# Nanobody design against a TnsA endonuclease N-terminal domain protein

The target is a TnsA endonuclease N-terminal domain-containing protein from Gammaproteobacteria.

Target sequence: MNFKDTFISESKPYKGRSKRDKFLSRVFGIFNEDIIRIWCENEKSPFTNLGRPTIYDNDGKHYTLDFLLKDKNGRVFVAEMKCEIEYQKYKYLELVSPTQLVHHSKKRAFSLFLELSNESQKYLVRCNASDEFSEITGTALVWGKVSAEGHSSVQKQHNISHIISLESVINDLQNWSDESFFEFVHEYRGWSEELFSGLLGKYA

Starting nanobody, numbered sequentially and not by an antibody scheme: QLQLVESGGGLVQAGGSMRLSCAASGSIINKILGWHRQAPGKQRELVAAIASGAIYYDDSVKGRFTISRDNTKNTVYLQMNSLKVEDTAVYYCARGKDIGSPNAYWGQGTQVTVSS

Backbone model:
Amino acid sequence: MNFKDTFISESKPYKGRSKRDKFLSRVFGIFNEDIIRIWCENEKSPFTNLGRPTIYDNDGKHYTLDFLLKDKNGRVFVAEMKCEIEYQKYKYLELVSPTQLVHHSKKRAFSLFLELSNESQKYLVRCNASDEFSEITGTALVWGKVSAEGHSSVQKQHNISHIISLESVINDLQNWSDESFFEFVHEYRGWSEELFSGLLGKYA
Amino acid sequence: QLQLVESGGGLVQAGGSMRLSCAASGSIINKILGWHRQAPGKQRELVAAIASGAIYYDDSVKGRFTISRDNTKNTVYLQMNSLKVEDTAVYYCARGKDIGSPNAYWGQGTQVTVSS
């Protein structure tokens, strides 16, 4: 899957986003996290998903992030997804520079994520509604599309242990012939067909 | 590898105070440590946890219990004030990856009994 070809029509590069591009981006946004969960359930995946982490700060406030990922060596990473396919044209679709993360650091949850990248034991990390706290090794960033330059420069400047592209995750699931992924895609396609058939009625 | 030994439990009247200690066999610098408890017939629950930049308390003990540590003595403390009968349990100390784990290495714990 190529994210630029899918989500950005070349016929209208600078006239704002077409209805098509907005529609596809918003539909993808409904299930992009589920794609990561399915990928983590495949035995060929580099990670398993332990659930959503909650981070506790100095003031006793808490913030829920997207994933708690465990690698094959038992190392644990707090993961946050920033796939802004819908937001502000295609300039946030691809990760190419560490400066792209500055905008997100206004949110406390993301600022804590970045602090954990540098000091992994600074804050308490709890997996979902369990009593289990996790000793983390670092952080993982999930993005839509990632350039080779974006991967290396973001990882180096922000000390993020893993940069994960949704584009690469989808390619993995396709290459592995993951049946759960195909079933998931067919299910959503079927629901979309039900909706549009209902809208058309006898003209379907 | 890090061994933890709980102490300081006993019998106390409701409204009283008690301090539990968790002595570690090595350095606790840059470790996450926590206290769990298990009342008769109940599941083990997290009470409090401490990291270098954060402290967590369960809502049932917030404002009454204080977790602290002494890195020079490799010891974590749980100061328990305004004790209630429902605080009666065996209290266990745990570290990092063992906190909340069903397969964690749990010590013998220390019994706290709060009488009315």

All structures and changes in binding described here are computed predictions, not measurements.

## The CDR2 and CDR3 regions

Trial 1 makes the edit Ile50→Tyr in the binder's CDR2, and predicted binding stays about the same. The isoleucine only grazes target Leu124, and the tyrosine finds no lasting partner. Nearby contacts with target Leu124 and Phe133 reshuffle without a net benefit, so the starting design remains the current lead.

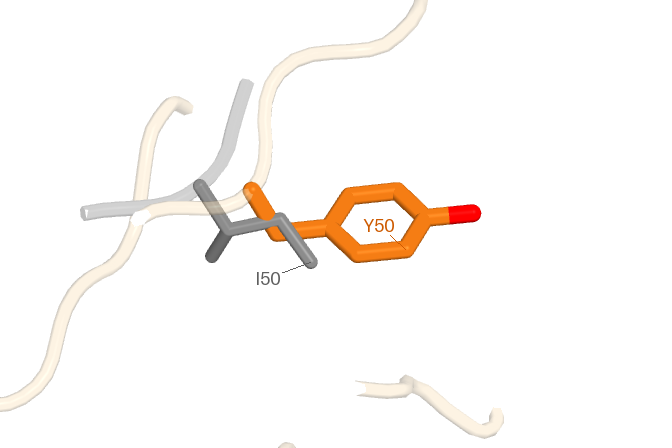
Ile50→Tyr has no target residue near enough to draw; close-ups show the old side chain in gray, the new one in orange and target residues in blue. Each close-up shows one of several predicted models, with close polar atoms joined by dashes; a bond that most other predictions lack is treated as absent in the text.

Trial 2, Gly100→Thr in CDR3, leaves predicted binding essentially unchanged. Neither residue keeps steady contact with the target. The binder's neighbouring Ile99 picks up a contact with target Val76, but the edit is not carried forward.

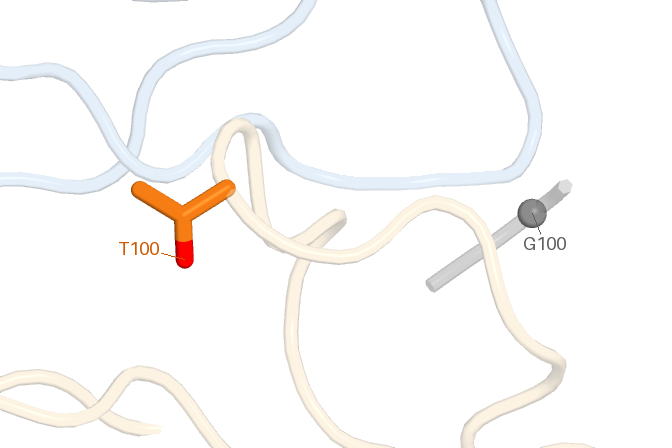
Gly100→Thr, with the old binder laid onto the new pose and no target residue close enough to show.

In trial 3, the binder edit Tyr56→Met is predicted to weaken binding greatly. This CDR2 tyrosine rests against the target's own Tyr56 and Phe133 and hydrogen-bonds to target Arg126. With methionine, the complex cannot be modelled reliably. A flexible chain may be a poor substitute for a flat ring among aromatic neighbours, and the tyrosine stays.

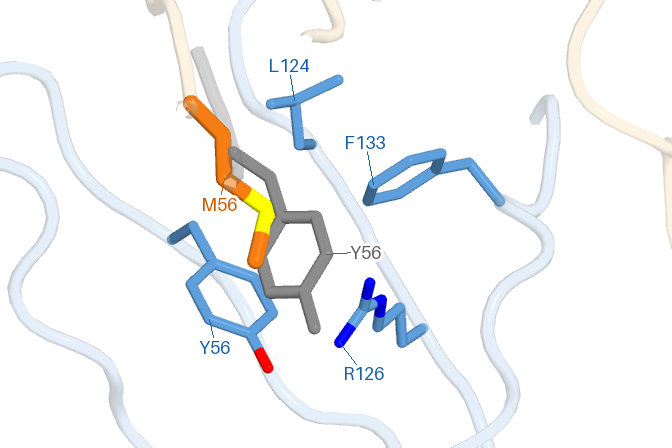
Binder Tyr56→Met beside target Tyr56, Leu124, Arg126 and Phe133.

## CDR3 and the stretch from target Glu132 to Glu135

Trial 4 combines Asp98→Pro + Ile99→Val + Pro102→Arg in CDR3 and is predicted to strengthen binding. None of the old residues engages the target steadily. Now Val99 lies against target Arg75 and Thr137, Pro98 brushes target Glu135, and Arg102 has no steady partner. Binder Tyr56 loses its hydrogen bond to target Arg126. Removing a negative charge near a glutamate could help, as could stiffening the loop with proline, but the contributions cannot be separated. This design becomes the current lead.

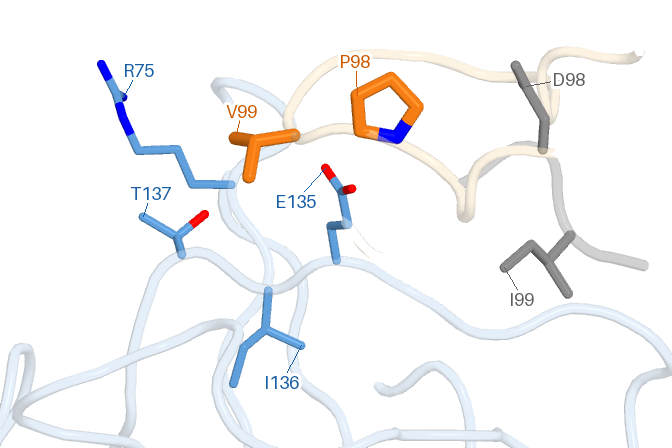
Ile99→Val and Asp98→Pro near target Arg75, Glu135, Ile136 and Thr137, with the old binder laid onto the new pose.

Lys97→His, in trial 5, is predicted to weaken binding and is dropped. In the current lead, this CDR3 lysine forms a salt bridge with target Glu132, and its backbone pairs with that of target Phe133 and Glu135. Histidine offers only a hydrogen bond to Glu132, probably because it is shorter and mostly uncharged. Binder Val99 also leaves target Arg75, while binder Tyr56 regains its bond to target Arg126.

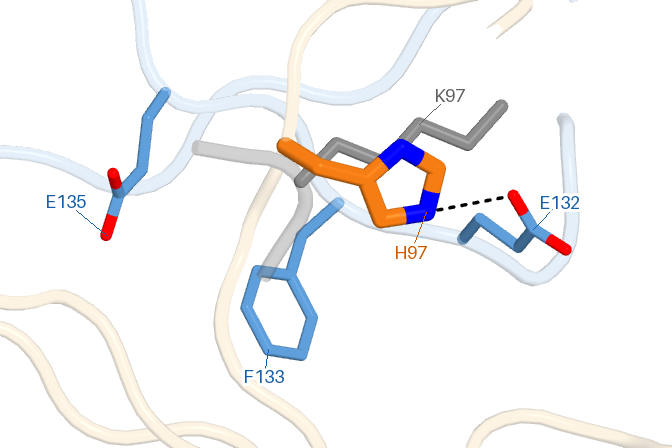
Lys97→His with target Glu132, Phe133 and Glu135.

Trial 6 introduces Ala51→Ser + Gly96→Phe + Asn103→Gln, a set predicted to strengthen binding. In CDR2, Ala51 touches target Tyr123 and Leu124; serine keeps the Leu124 contact and adds a hydrogen bond to the backbone of target Lys122. In CDR3, Phe96 sets a ring against target Phe133, which glycine hardly reaches. Position 103 has no steady contact before or after.

Elsewhere, binder Pro98 settles against target Glu135, and binder Val99 reaches target Leu50 and bonds through its backbone to target Ser134. Binder Lys97 loses its salt bridge and its backbone bond to target Phe133, and binder Ile32 its backbone bond to target Glu135. The new hydroxyl and the new ring are both plausible contributors, though neither is tested alone. All three edits enter the current lead.

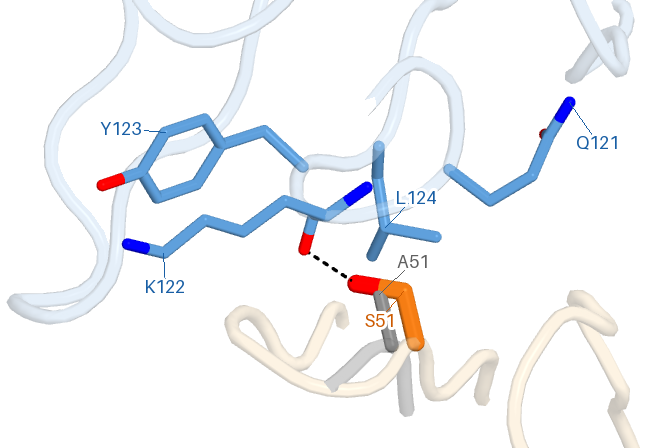
Ala51→Ser next to target Gln121, Lys122, Tyr123 and Leu124.

## CDR2 and the stretch from target Gln121 to Leu124

Trial 7, Ser51→Ile + Gly53→Ala + Phe96→Met, is predicted to weaken binding sharply. Ile51 touches target Gln121 and Leu124 but has no hydroxyl to offer the backbone of target Lys122. The backbone bond from binder Gly53 to Lys122 also goes, leaving Ala53 just brushing target Asn58. Met96 still meets target Phe133, so the contacts suggest a problem in CDR2 without proving it. The set is discarded.

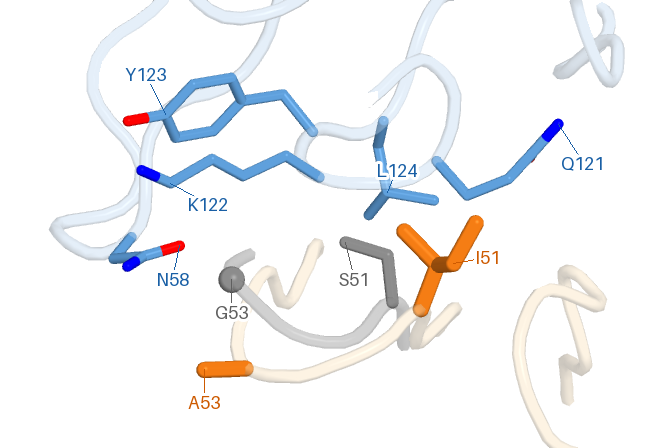
Ser51→Ile and Gly53→Ala among target Asn58, Gln121, Lys122, Tyr123 and Leu124.

With Gly53→Tyr + Tyr56→Trp + Arg95→Leu in trial 8, binding is predicted to weaken. Tyr53 trades the backbone bond to target Lys122 for contact with target Gln121, and binder Ser51 loses its hold on target Lys122 and Leu124. Trp56 still lies against target Tyr56 and Phe133 and also touches Arg126. In CDR3, leucine cannot replace the salt bridge from Arg95 to target Glu135. Any of these losses could matter, and the current lead stands.

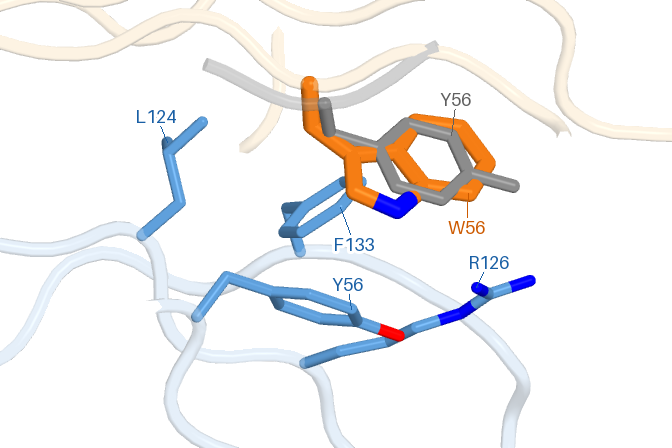
Binder Tyr56→Trp with target Tyr56, Leu124, Arg126 and Phe133.

Trial 9 tests Ala54→Gly, which is predicted to weaken binding by a wide margin. The alanine nestles against target Asp57, Tyr123 and Leu124. Glycine gives up those contacts for a backbone bond to target Lys122, while binder Val99 loses its bond to target Ser134. The missing methyl group and a looser CDR2 probably cost more than the new bond returns, and alanine is retained.

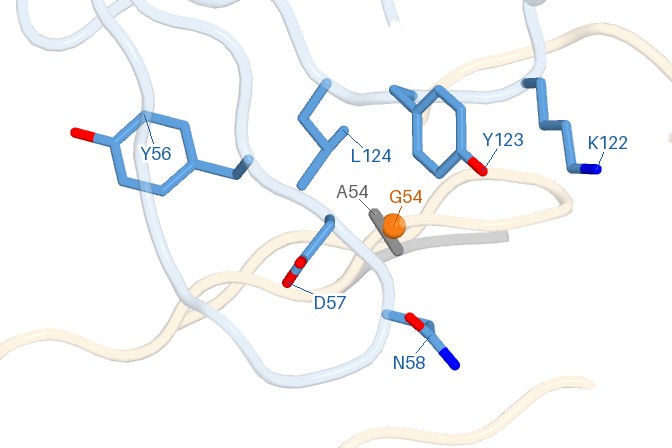
Ala54→Gly beside target Tyr56, Asp57, Asn58, Lys122, Tyr123 and Leu124.

Trial 10 makes Ser51→Ile alone, and the edit is predicted to weaken binding greatly. Isoleucine again touches target Gln121 and Leu124, and the serine's bond to target Lys122 disappears. Binder Gly53, although unedited, loses its bond to Lys122 too, and CDR3 loses contacts with target Leu50 and Glu135. New CDR1 contacts do not compensate. A bulky residue here seems to disturb how the binder sits, which could suffice to explain trial 7. Serine stays.

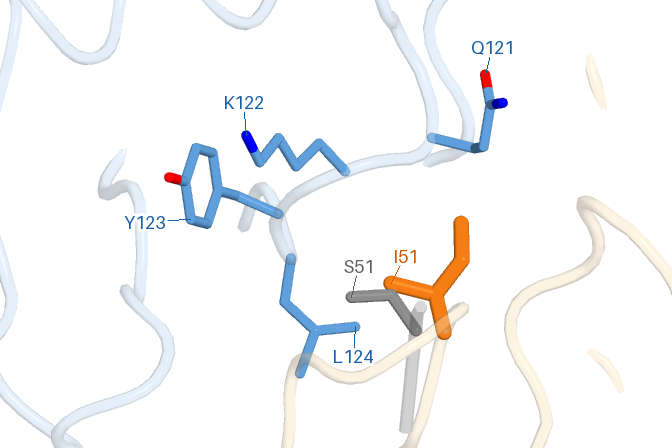
Ser51→Ile with target Gln121, Lys122, Tyr123 and Leu124.

In trial 11, Ala54→Ile is predicted to weaken binding severely and is rejected. No dependable model of the complex emerges, so the fate of the contacts with target Asp57, Tyr123 and Leu124 is unknown. Taken with the glycine result, this suggests a space that rewards a methyl group but cannot take a large branched chain.

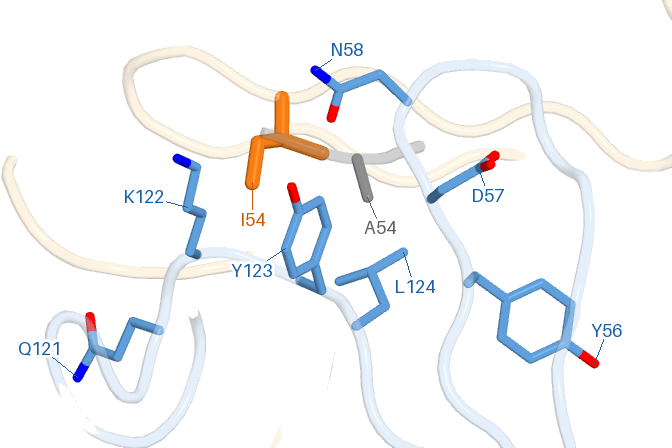
Ala54→Ile among target Tyr56, Asp57, Asn58 and Gln121 through Leu124.

## CDR3 around position 99

Trial 12, Val99→Leu, is predicted to strengthen binding. Leucine preserves the valine's contacts with target Leu50 and Ser134, including the backbone hydrogen bond, and extends to target Cys127 and Glu132. Its extra reach appears to fill a partly hydrophobic patch better. Backbone pairing with target Glu135 shifts from binder Lys97 to Phe96, and binder Ile32 regains its bond to that glutamate. Leu99 joins the current lead.

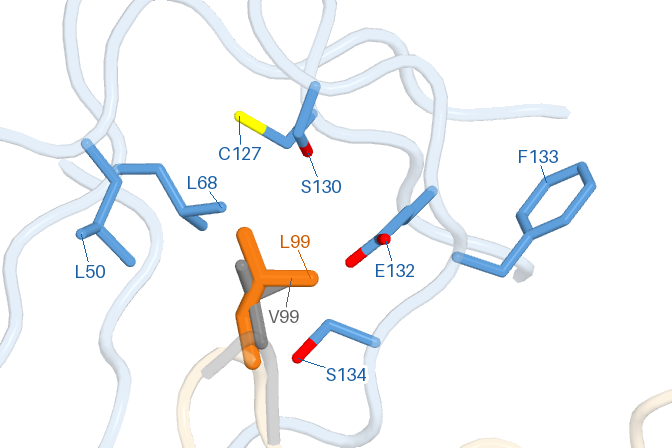
Val99→Leu with target Leu50, Leu68, Cys127, Ser130, Glu132, Phe133 and Ser134.

Leu99→Asp, in trial 13, is predicted to weaken binding greatly. Aspartate forms a salt bridge with target Lys70 but abandons the leucine's contacts with target Leu50, Cys127, Glu132 and Ser134, and the loop's backbone bonds rearrange. The charge pair apparently cannot repay the lost nonpolar contact, so leucine remains.

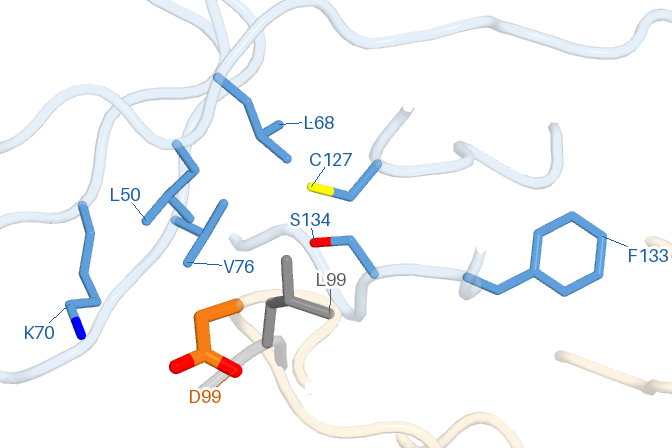
Leu99→Asp with target Leu50, Leu68, Lys70, Val76, Cys127, Phe133 and Ser134.

Trial 14 applies Phe96→Gly + Pro98→Tyr + Leu99→Ile, and predicted binding weakens steeply. Gly96 loses the ring contact with target Phe133 and the backbone bond to target Glu135. Tyr98 touches Glu135 as proline does. Ile99 leaves the leucine's patch for target Arg75, and the binder's framework residues His36 and Leu46 reach target Asp131. The pattern suggests a shifted pose, but no single edit can be blamed, and none is kept.

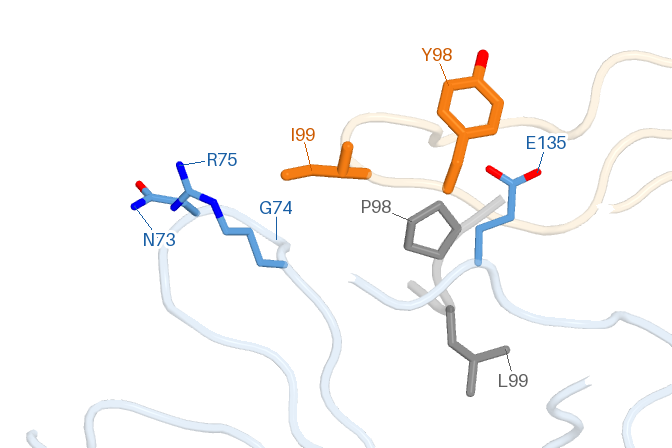
Leu99→Ile and Pro98→Tyr near target Asn73, Gly74, Arg75 and Glu135, with the old binder laid onto the new pose.

## The surface around target Leu124 and Phe133

In trial 15, Asn30→Gly + Ser51→Tyr + Pro98→Gly is predicted to weaken binding greatly. Position 30 in CDR1 only skims target Gln121 and Glu135 either way. Gly98 exchanges contact with Glu135 for a backbone bond to target Phe133. Tyr51 lies against target Gln121 and Leu124, and binder positions 51 and 53 lose their bonds to target Lys122. The resemblance to Ser51→Ile points to bulk at 51, although the new glycines may also loosen their loops. The current lead is unchanged.

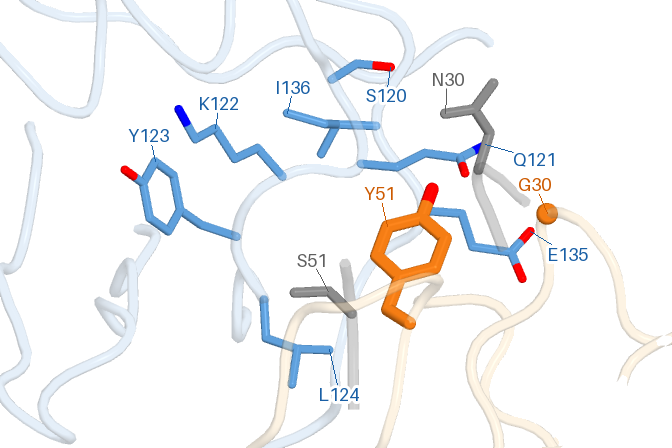
Ser51→Tyr and Asn30→Gly with target Ser120 through Leu124, Glu135 and Ile136.

Trial 16 makes Ala49→Val in CDR2, an edit predicted to strengthen binding. Both residues touch target Leu124 and Phe133, so the contacts alone do not explain the gain. Valine's additional methyl groups may fit more snugly against these hydrophobic side chains. The edit is carried into the current lead.

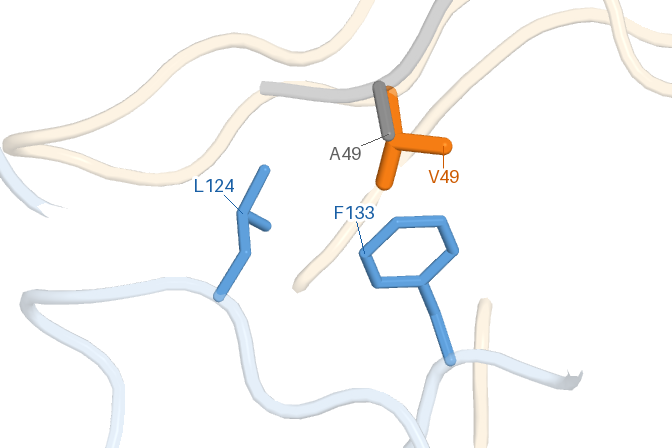
Ala49→Val against target Leu124 and Phe133.

Trial 17, Gly53→Thr + Tyr56→Glu + Phe96→Thr, is predicted to weaken binding severely and is not adopted. In the current lead, Gly53 bonds to the backbone of target Lys122, and the rings at binder positions 56 and 96 both meet target Phe133. The variant cannot be placed on the target with confidence. Replacing those rings with polar or charged groups is a plausible cause, but there are no new contacts to check it against.

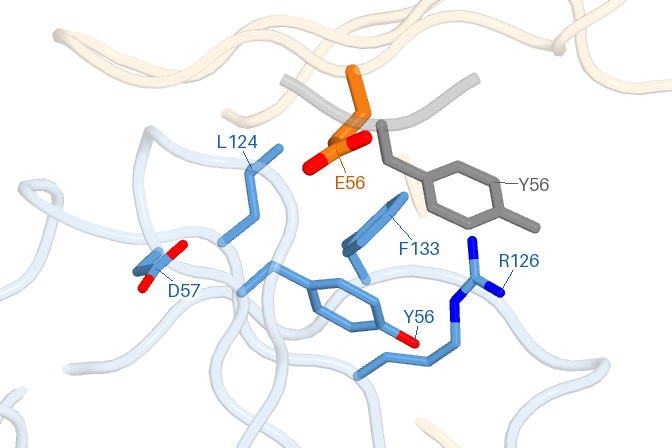
Binder Tyr56→Glu beside target Tyr56, Asp57, Leu124, Arg126 and Phe133.

## The whole interface

The best design comes from trial 16 and is predicted to bind far more strongly than the start, with a confidently modelled interface. It carries Ala49→Val + Ala51→Ser + Gly96→Phe + Asp98→Pro + Ile99→Leu + Pro102→Arg + Asn103→Gln.

Final sequence: QLQLVESGGGLVQAGGSMRLSCAASGSIINKILGWHRQAPGKQRELVAVISSGAIYYDDSVKGRFTISRDNTKNTVYLQMNSLKVEDTAVYYCARFKPLGSRQAYWGQGTQVTVSS

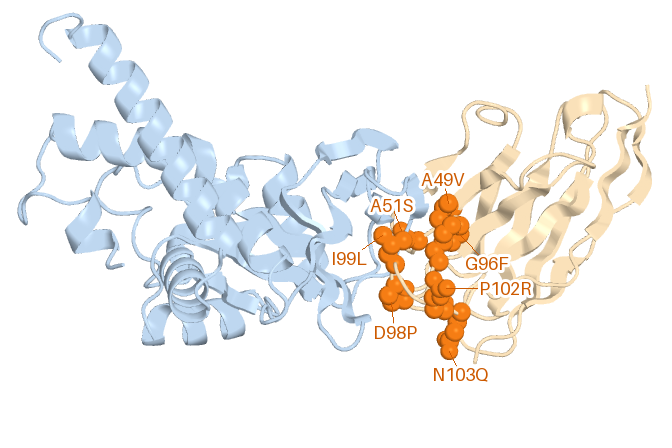
The final complex, with the target in pale blue, the binder in pale orange and side chains that differ from the start as orange spheres.

The predictions favor hydrophobic cover over target Leu124 and Phe133, supplied by binder Ile32, Leu46, Val49, Tyr56 and Phe96. Valine does better than alanine at 49. Position 56 appears to need an aromatic ring, with tyrosine the best-supported choice.

Along target Lys122 to Leu124, they favor small CDR2 residues: Ser51 and Gly53 to hydrogen-bond with the target backbone, and Ala54 for a close fit. Avoid bulk at 51, and both glycine and isoleucine at 54. The case for Gly53 is less direct, since it is only replaced alongside other edits.

In CDR3, the predictions favor leucine at 99, reaching target Leu50 and Cys127, over the shorter valine or a charged aspartate. Binder Arg95 supplies a positive charge for target Glu135 and Pro98 lies against it, though neither is tested alone. Lysine is preferred to histidine at 97, while Arg102 and Gln103 have no demonstrated role. Avoid trading a close nonpolar fit for a new polar bond: at both 54 and 99, that exchange comes with much weaker predicted binding.